Target, an acylphosphatase from an unclassified Reichenbachiella: MSSMEIGKSIIVKGKVQGVFFRASTYEVAERLGLTGWVMNRPDGSVEIEAHGDVADLAELVVWCGTGSEFSHVEEVVASDLLYEPSYDTFEIRY

Starting design, a 63-residue minibinder: SLEELSKYVRQLFDTIFEKILFELKSQISDPEEYRKIMKKIREKIDEQVKKDIEALKKAFEAQ

Predicted complex (target, then binder):
């Protein structure tokens, strides 16, 4: 198969909170047809869980390296989820 | 501290923008119109955040 669906856990580090990163992630994920969530973590990073087509997830990971307009991304750590996520939408978690 | 308060202001406006995003997404079906309006709102919010942070800095310097 040239296309398959998987899940990714993504941690984005840098100046990524207070710069509309979650809203931008939401818009990218919606455009790509991904499900899951994005949230701010207490340590200043942004955490994402996303499920969908493997190529679309790769595009999301690439986008995370650029981030939102005023962000400064220092590191993106992406790994495959060991479980199958079951989300209906992509949401921002608080 | 000024740094902590500035961080709070930025996070507050992030949340406000996200709530506006969800409200308008349910009301605007044309994706291009939606993106155009959200861009304008984001620019205005960013402008206001900068003004509020600058006002906080001046208030702290006056003490």
């Amino acid at each position: 198969m040239s296309s398959m669906e998987i899940g990714k856990s993504i941690i984005v580090k840098g100046k990524v909170q207070g710069v509309f990163f979650r809203a931008s992630t939401y818009e990218v994920a919606e455009r790509l047809g991904l499900t899951g969530w994005v949230m701010n973590r207490p340590d200043g990073s942004v955490e994402i869980e996303a499920h969908g087509d493997v190529a679309d997830l790769a595009e999301l990971v690439v986008w995370c390296g650029t981030g939102s307009e005023f962000s400064h991304v220092e590191e993106v750590v992406a790994s495959d989820l060991l479980y199958e996520p079951s989300y209906d939408t992509f949401e921002i978690r608080y | 501290s000024l740094e902590e308060l500035s961080k709070y202001v930025r996070q507050l406006f992030d949340t406000i923008f996200e709530k506006i995003l969800f409200e308008l997404k349910s009301q605007i079906s044309d994706p291009e119109e939606y993106r155009k309006i959200m861009k304008k709102i984001r620019e205005k919010i960013d402008e206001q955040v900068k003004k509020d942070i600058e006002a906080l800095k001046k208030a702290f310097e006056a003490q």

The site takes in the target's Q17 to F20 loop, the following helix from F21 to E30, and nearby N40, E69, F70, I92 and Y94. The binder's first helix supplies most of the starting contacts, while its second reaches target F20 through R42 and I45. All structures and binding effects here are computed, and none has been measured in a lab.

The mutant F17->W/E18->L/R42->P underperforms the starting design in silico by a wide margin. It cannot be placed reliably on the target, so only the old contacts are known. Binder F17 lies against target F20 and A23, binder R42 against F20, and binder E18 makes a salt bridge to target R22 and a hydrogen bond to Y94. Leucine can form neither bond, and proline tends to break a helix, so there are several plausible causes.

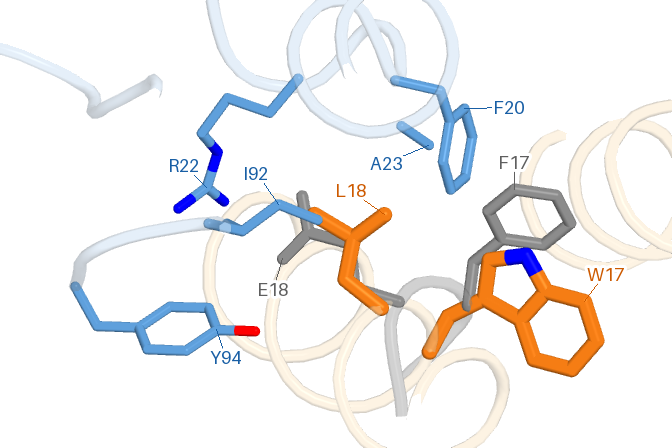
E18->L and F17->W near target F20, R22, A23, I92 and Y94, with old side chains in gray, new ones in orange and target residues in blue. The close-ups each come from a single predicted structure, whose polar contacts are dashed; some don't hold up in repeat predictions, and the text doesn't count them.

With F17->K/Y34->H/D46->I, computed binding drops sharply, and the binding mode is again uncertain. Binder Y34 and D46, on the second helix, only graze target E27 and F70 respectively. Lysine at 17 would put a charge beside the target's nonpolar F20 and A23, which may be costly, though it is not tested alone.

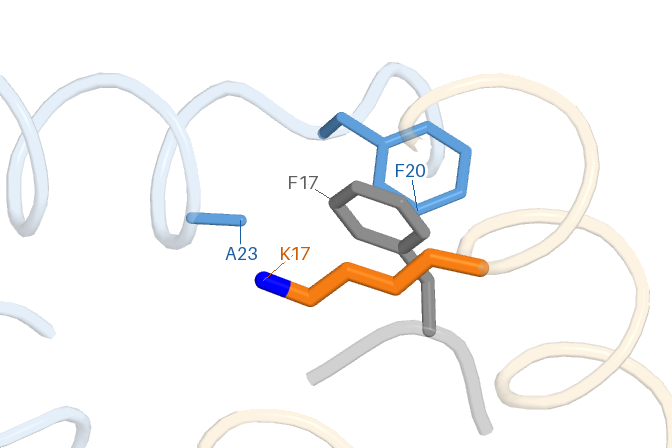
F17->K beside target F20 and A23.

E18->A/K25->E/I45->W heavily underperforms in silico, with no dependable model of the complex. Alanine gives up binder E18's bonds to target R22 and Y94. Glutamate at 25 faces target E30 with a like charge where lysine made a salt bridge, and tryptophan adds bulk where binder I45 meets target F20. Any of these could contribute.

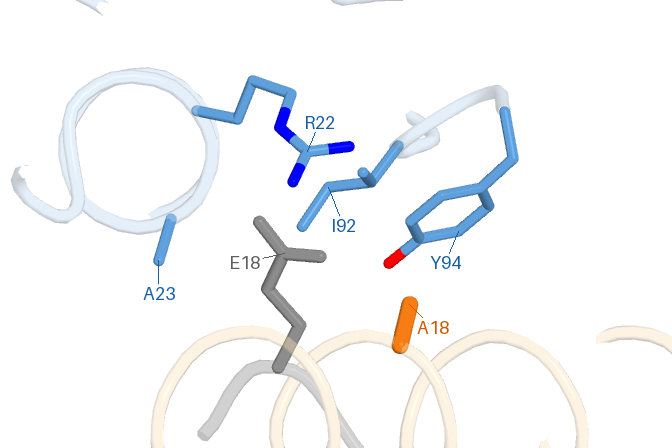
E18->A with target R22, A23, I92 and Y94.

K25->F on its own sends computed binding far down. The original lysine, on the first helix, rests its carbon chain on target Y26 and pairs its charged tip with target E30. The mutant's placement is uncertain, but the likely lesson is that a rigid, uncharged ring cannot do both jobs.

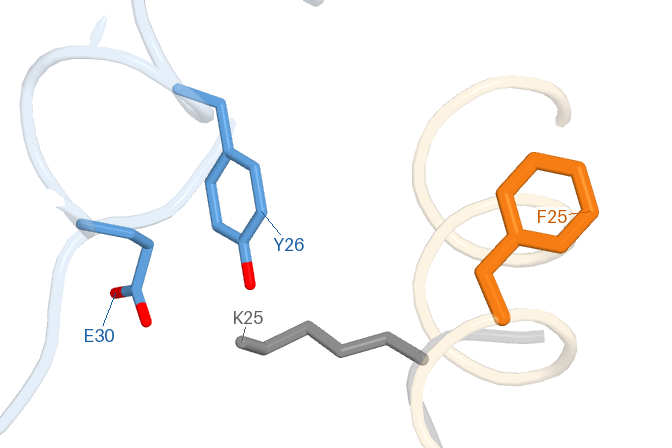
K25->F near target Y26 and E30, with the mutant laid onto the earlier design's pose.

For D46->H, computed binding goes up substantially. The aspartate hardly reaches target F70, whereas histidine settles against it. A ring is probably a better partner for phenylalanine than a short carboxylate, and removing a negative charge near the target's E69 may help too. The gain comes even though binder E43 now sits close to that like-charged E69. This becomes the best design so far, and H46 is carried forward.

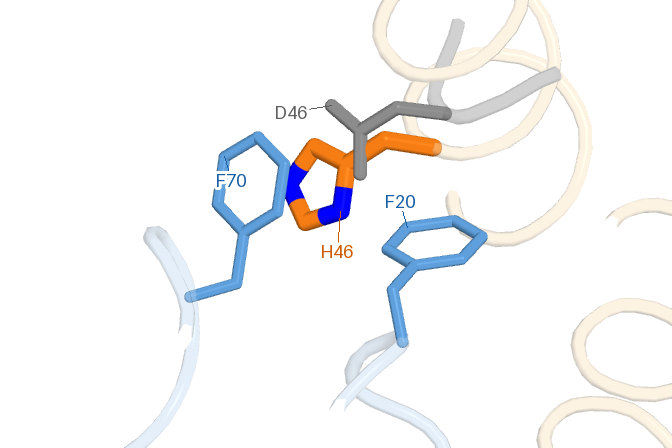
D46->H with target F20 and F70.

R10->G underperforms the best design so far by a large margin in silico. Binder R10 lies against target G18, a contact that glycine nearly abolishes, and a salt bridge from binder R42 to target E69 also disappears. Glycine favors helices poorly, so the cost may reflect a looser first helix as well as lost contact.

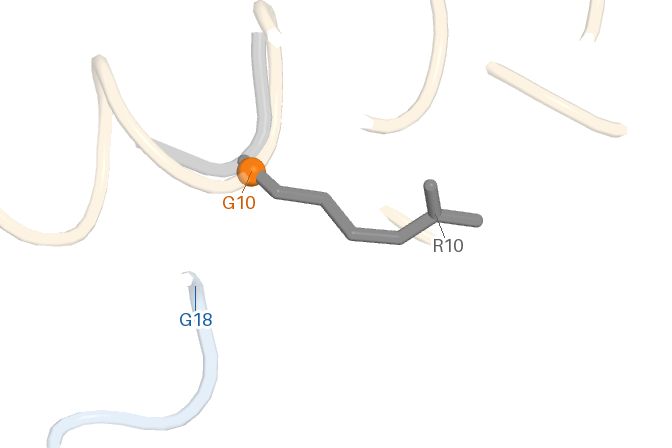
R10->G next to target G18.

Computed binding falls steeply for F13->I/F17->I/L21->Y, which finds no convincing position on the target. Binder F13 only brushes target F20, but binder F17 covers F20 and A23, and binder L21 fits against target A23, Y26 and E27. Tyrosine may be too large for that spot, although the two isoleucines could also be responsible.

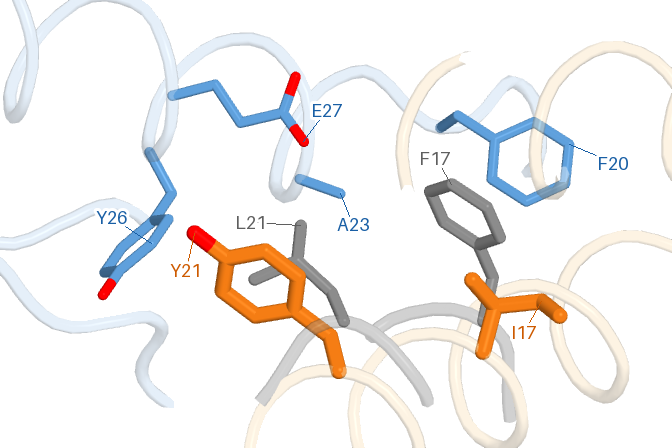
L21->Y and F17->I with target F20, A23, Y26 and E27.

Q11->E/S26->A/V49->K outperforms the best design so far in silico. Binder position 11 trades a hydrogen bond to target Q17 for a salt bridge to target R22 and a hydrogen bond to N40. At binder 49, where valine had no lasting contact, the longer lysine reaches the backbone of target G18. Binder H46 also picks up target F20, while binder 26 stays off the interface. The new polar contacts plausibly explain the gain, though their shares cannot be separated. All three changes are kept.

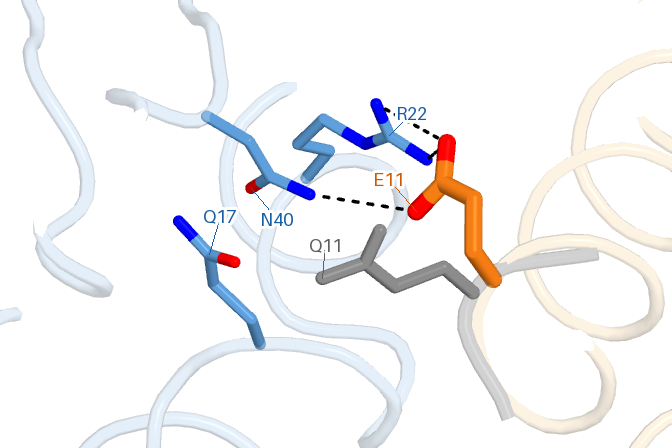
Q11->E among target Q17, R22 and N40.

With S6->Y/E43->R/F60->Y, computed binding goes down. Arginine at binder 43 forms a salt bridge with target E69, which looks like an improvement on having two acids close together. Binder positions 6 and 60 have no lasting contact with the target before or after. The contacts do not explain this loss.

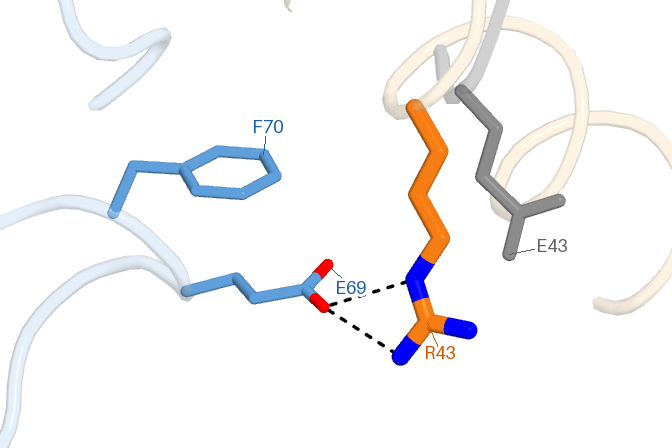
E43->R near target E69 and F70.

D14->E/L21->I/F22->W underperforms badly in silico. Binder D14 hydrogen-bonds to the backbone of target G18, V19 and F20. The longer glutamate exchanges V19 for target F21 and adds a salt bridge to target R22. Meanwhile, binder I21 loses target E27, binder W22 loses target I92, and binder Y34 loses a hydrogen bond to E27. The extra salt bridge may simply be outweighed by a poorer fit along the helix.

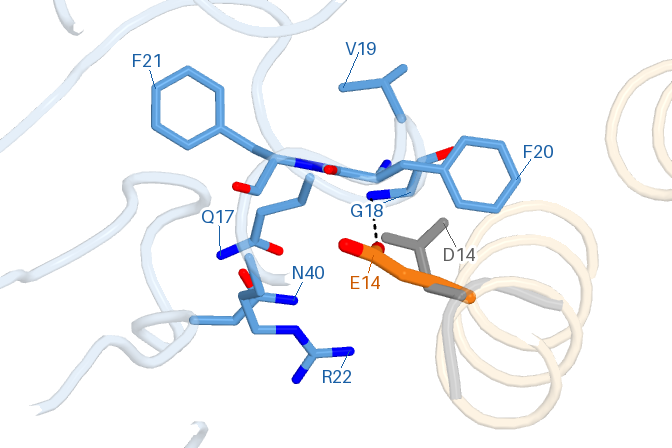
D14->E with target Q17 to R22 and N40.

Computed binding rises with F17->A/Y34->R/R42->Y. Binder A17 still touches target F20 but gives up A23. Tyrosine at binder 42 gives up arginine's salt bridge to target E69, yet spreads over target F20, A23 and E27 and hydrogen-bonds to E27. Binder 34 switches from a hydrogen bond with E27 to a salt bridge with target E30. Binder E18 also gains target A23, and binder M38 gains E27.

One reading is that shrinking residue 17 makes room for a ring coming from the second helix, though no mutant tests either change alone. All three go into the best design so far.

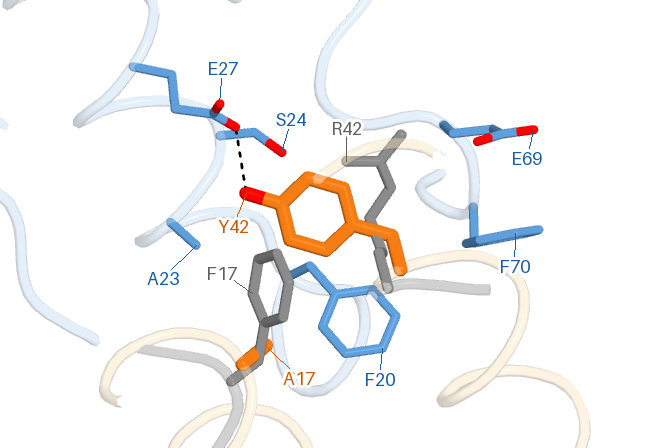
R42->Y and F17->A with target F20, A23, S24, E27, E69 and F70.

F22->Y/I45->A/K49->R underperforms that design in silico. Binder Y22 keeps target Y26 and I92 and adds a hydrogen bond to the I92 backbone. Binder R49 keeps the bond to target G18 and reaches F20, while binder R10 and K25 gain contact with target G18 and E30 respectively. However, binder A45 offers target F20 less surface than isoleucine, and binder H46 loses F20. Thinner coverage of that ring may outweigh the additions.

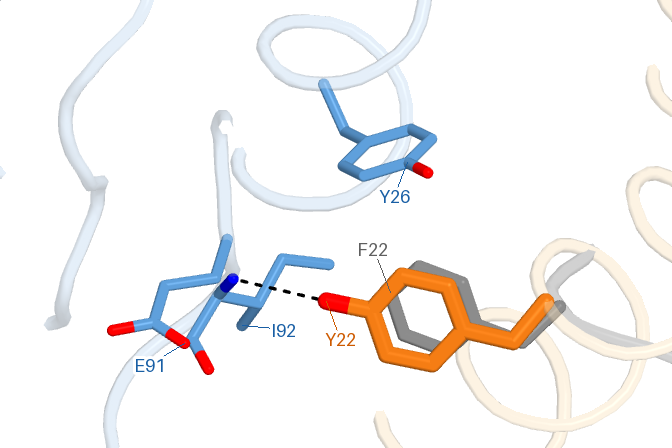
F22->Y near target Y26, E91 and I92.

F13->H/F22->M/H46->R lowers computed binding. Binder 13 remains at the fringe of target F20, and binder R46 touches target F20 and F70 as histidine did. The visible loss is at binder 22, where methionine keeps target Y26 but not I92. Phenylalanine may span those two better, although the other changes could matter as well.

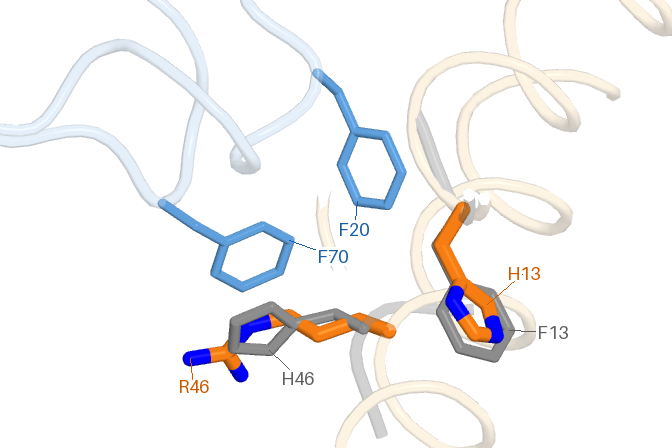
H46->R and F13->H with target F20 and F70.

In silico, E18->N/L21->F/F22->E falls far short of the best design so far, and its docking is unresolved. These binder residues normally cover target R22, A23, Y26, E27, I92 and Y94. Asparagine cannot make the salt bridge to R22, phenylalanine enlarges position 21, and glutamate brings a charge to the greasy surface of Y26 and I92. Each is a reasonable suspect.

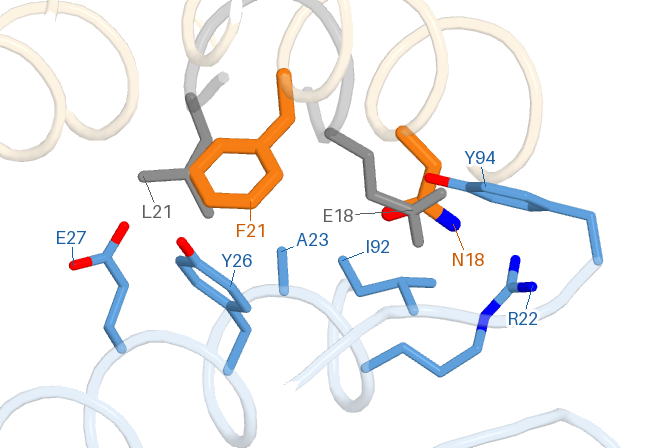
E18->N and L21->F with target R22, A23, Y26, E27, I92 and Y94.

F13->M/D14->N/K25->R brings a large drop in computed binding and no trustworthy complex. The changes look conservative, and binder F13 has little contact to lose. But backbone NH groups in a loop like the target's G18 to F20 suit an anion, so neutralizing binder D14 could be expensive. Arginine may also fit less well where binder K25 rests on and hydrogen-bonds to target Y26.

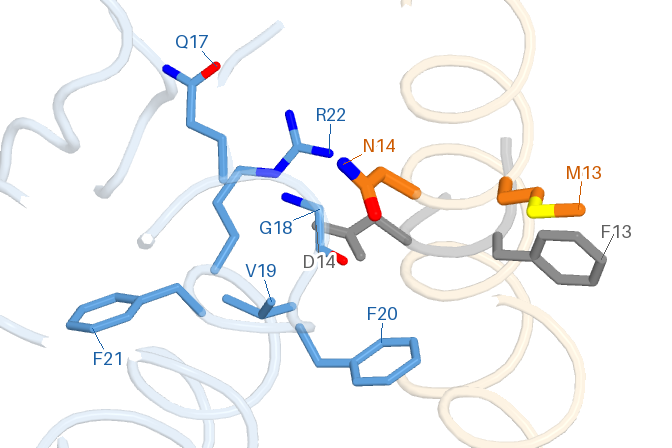
D14->N and F13->M near target Q17 to R22, with the mutant laid onto the earlier design's pose.

The mutant R10->N/L21->G/K39->H strongly underperforms in silico. Binder N10 sits closer against target G18 than arginine now does, but glycine at binder 21 loses target A23, Y26 and E27 altogether. Binder K25 slips off Y26 and binder M38 off E27, suggesting that leucine supports its neighbors. At binder 39, a salt bridge to target E69 is also reduced to a hydrogen bond, so glycine may not be the only cause.

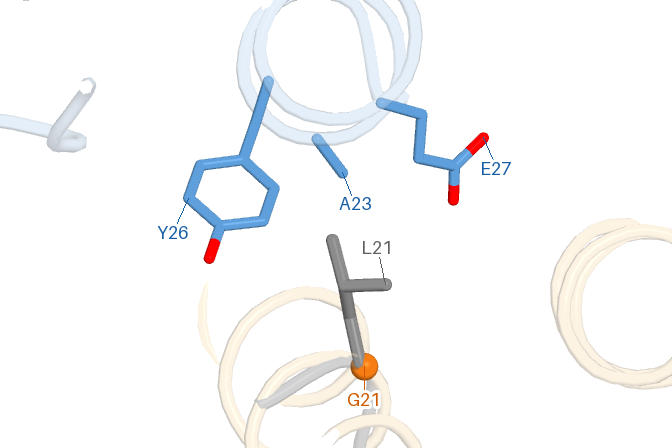
L21->G with target A23, Y26 and E27.

Under F22->W/I45->V/K49->V, computed binding goes down a long way. Binder W22 misses target I92, as in the earlier tryptophan mutant, and now only skims Y26. The valines lose target F20 and G18 respectively. Binder D14 stops resting on F20, binder K25 loses its hydrogen bond to target Y26, and binder R34 loses target E30. New contacts from binder R10, D14 and M38 to target Q17, N40 and F20 suggest a shifted, less favorable fit.

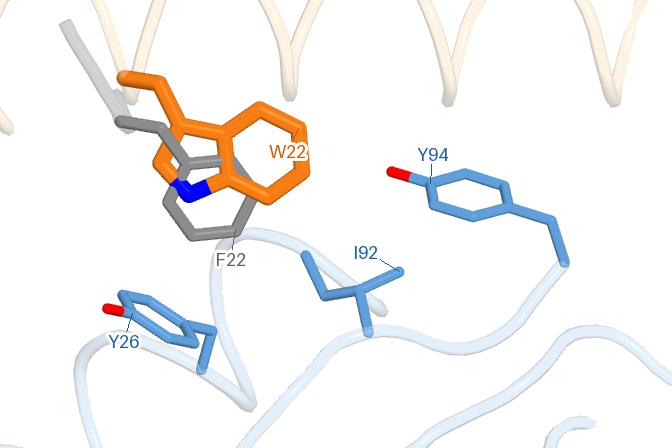
F22->W near target Y26, I92 and Y94.

F13->L/L21->A/K25->R underperforms by a wide margin in silico. Binder 13 stays marginal, while binder A21 loses target A23 and scarcely reaches Y26 and E27. Binder R25 keeps the salt bridge to target E30 but lets go of Y26. Binder F22 also loses target I92, and binder R34 its bridge to E30. The right charge at 25 appears insufficient when the packing around Y26 loosens.

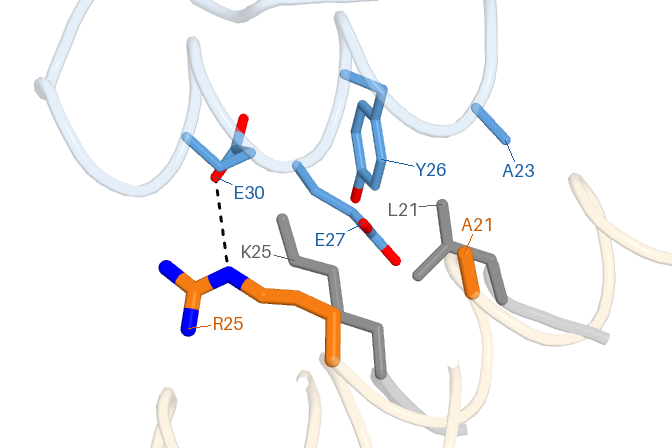
L21->A and K25->R with target A23, Y26, E27 and E30.

R10->H/E18->G/F22->Y cuts computed binding severely and leaves the binder's position in doubt. Binder R10 has only a faint contact with target G18 to give up, and tyrosine at binder 22 preserved that position's contacts earlier. Suspicion therefore falls mostly on glycine, which removes binder E18's hold on target R22, A23, I92 and Y94 and may weaken the helix.

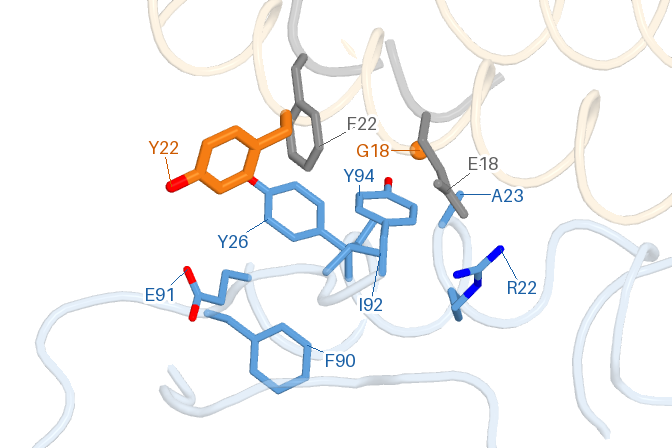
E18->G and F22->Y with target R22, A23, Y26, F90, E91, I92 and Y94.

The best design overall carries Q11->E/F17->A/S26->A/Y34->R/R42->Y/D46->H/V49->K. It far outperforms the starting design in silico, and its interface is predicted with confidence.

Final sequence: SLEELSKYVRELFDTIAEKILFELKAQISDPEERRKIMKKIYEKIHEQKKKDIEALKKAFEAQ

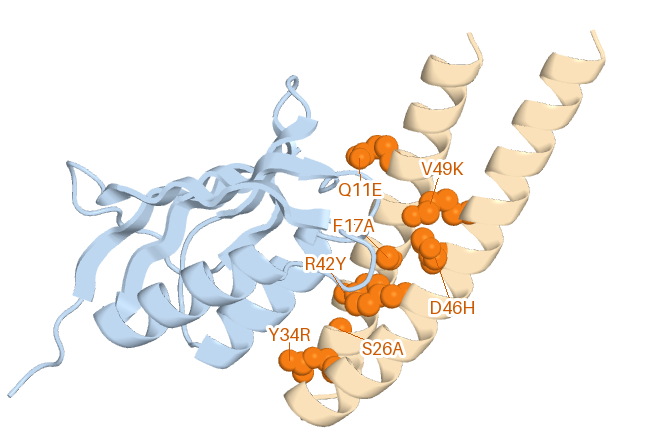
The final complex, with the target in pale blue, the binder in pale orange and side chains that differ from the start as orange spheres.

For this target, the predictions favor acids at binder positions 11, 14 and 18. Aspartate at 14 meets the backbone of target G18 to F20, while glutamates at 11 and 18 pair with target R22, the latter also bonding to Y94. Further along, they favor leucine at binder 21 against target A23, Y26 and E27, phenylalanine at 22 across target Y26 and I92, and lysine at 25 serving both Y26 and E30.

On the second helix, the predictions favor surrounding target F20 with binder Y42, I45 and H46, alongside a small residue at 17 on the first helix. H46, which also reaches target F70, is the only gain traced to a single change. At the edges, binder R34 and K39 complement target E30 and E69, and binder K49 reaches the target G18 backbone.

The clearest things to avoid are glycine at binder 10 and phenylalanine at 25, each of which lowers computed binding sharply by itself. Every mutant that replaces binder D14, E18, L21 or F22, or shrinks I45, also underperforms in silico, though always alongside other changes. An added salt bridge or hydrogen bond is no guarantee of a predicted gain, especially when packing against target F20, Y26 or I92 is given up with it.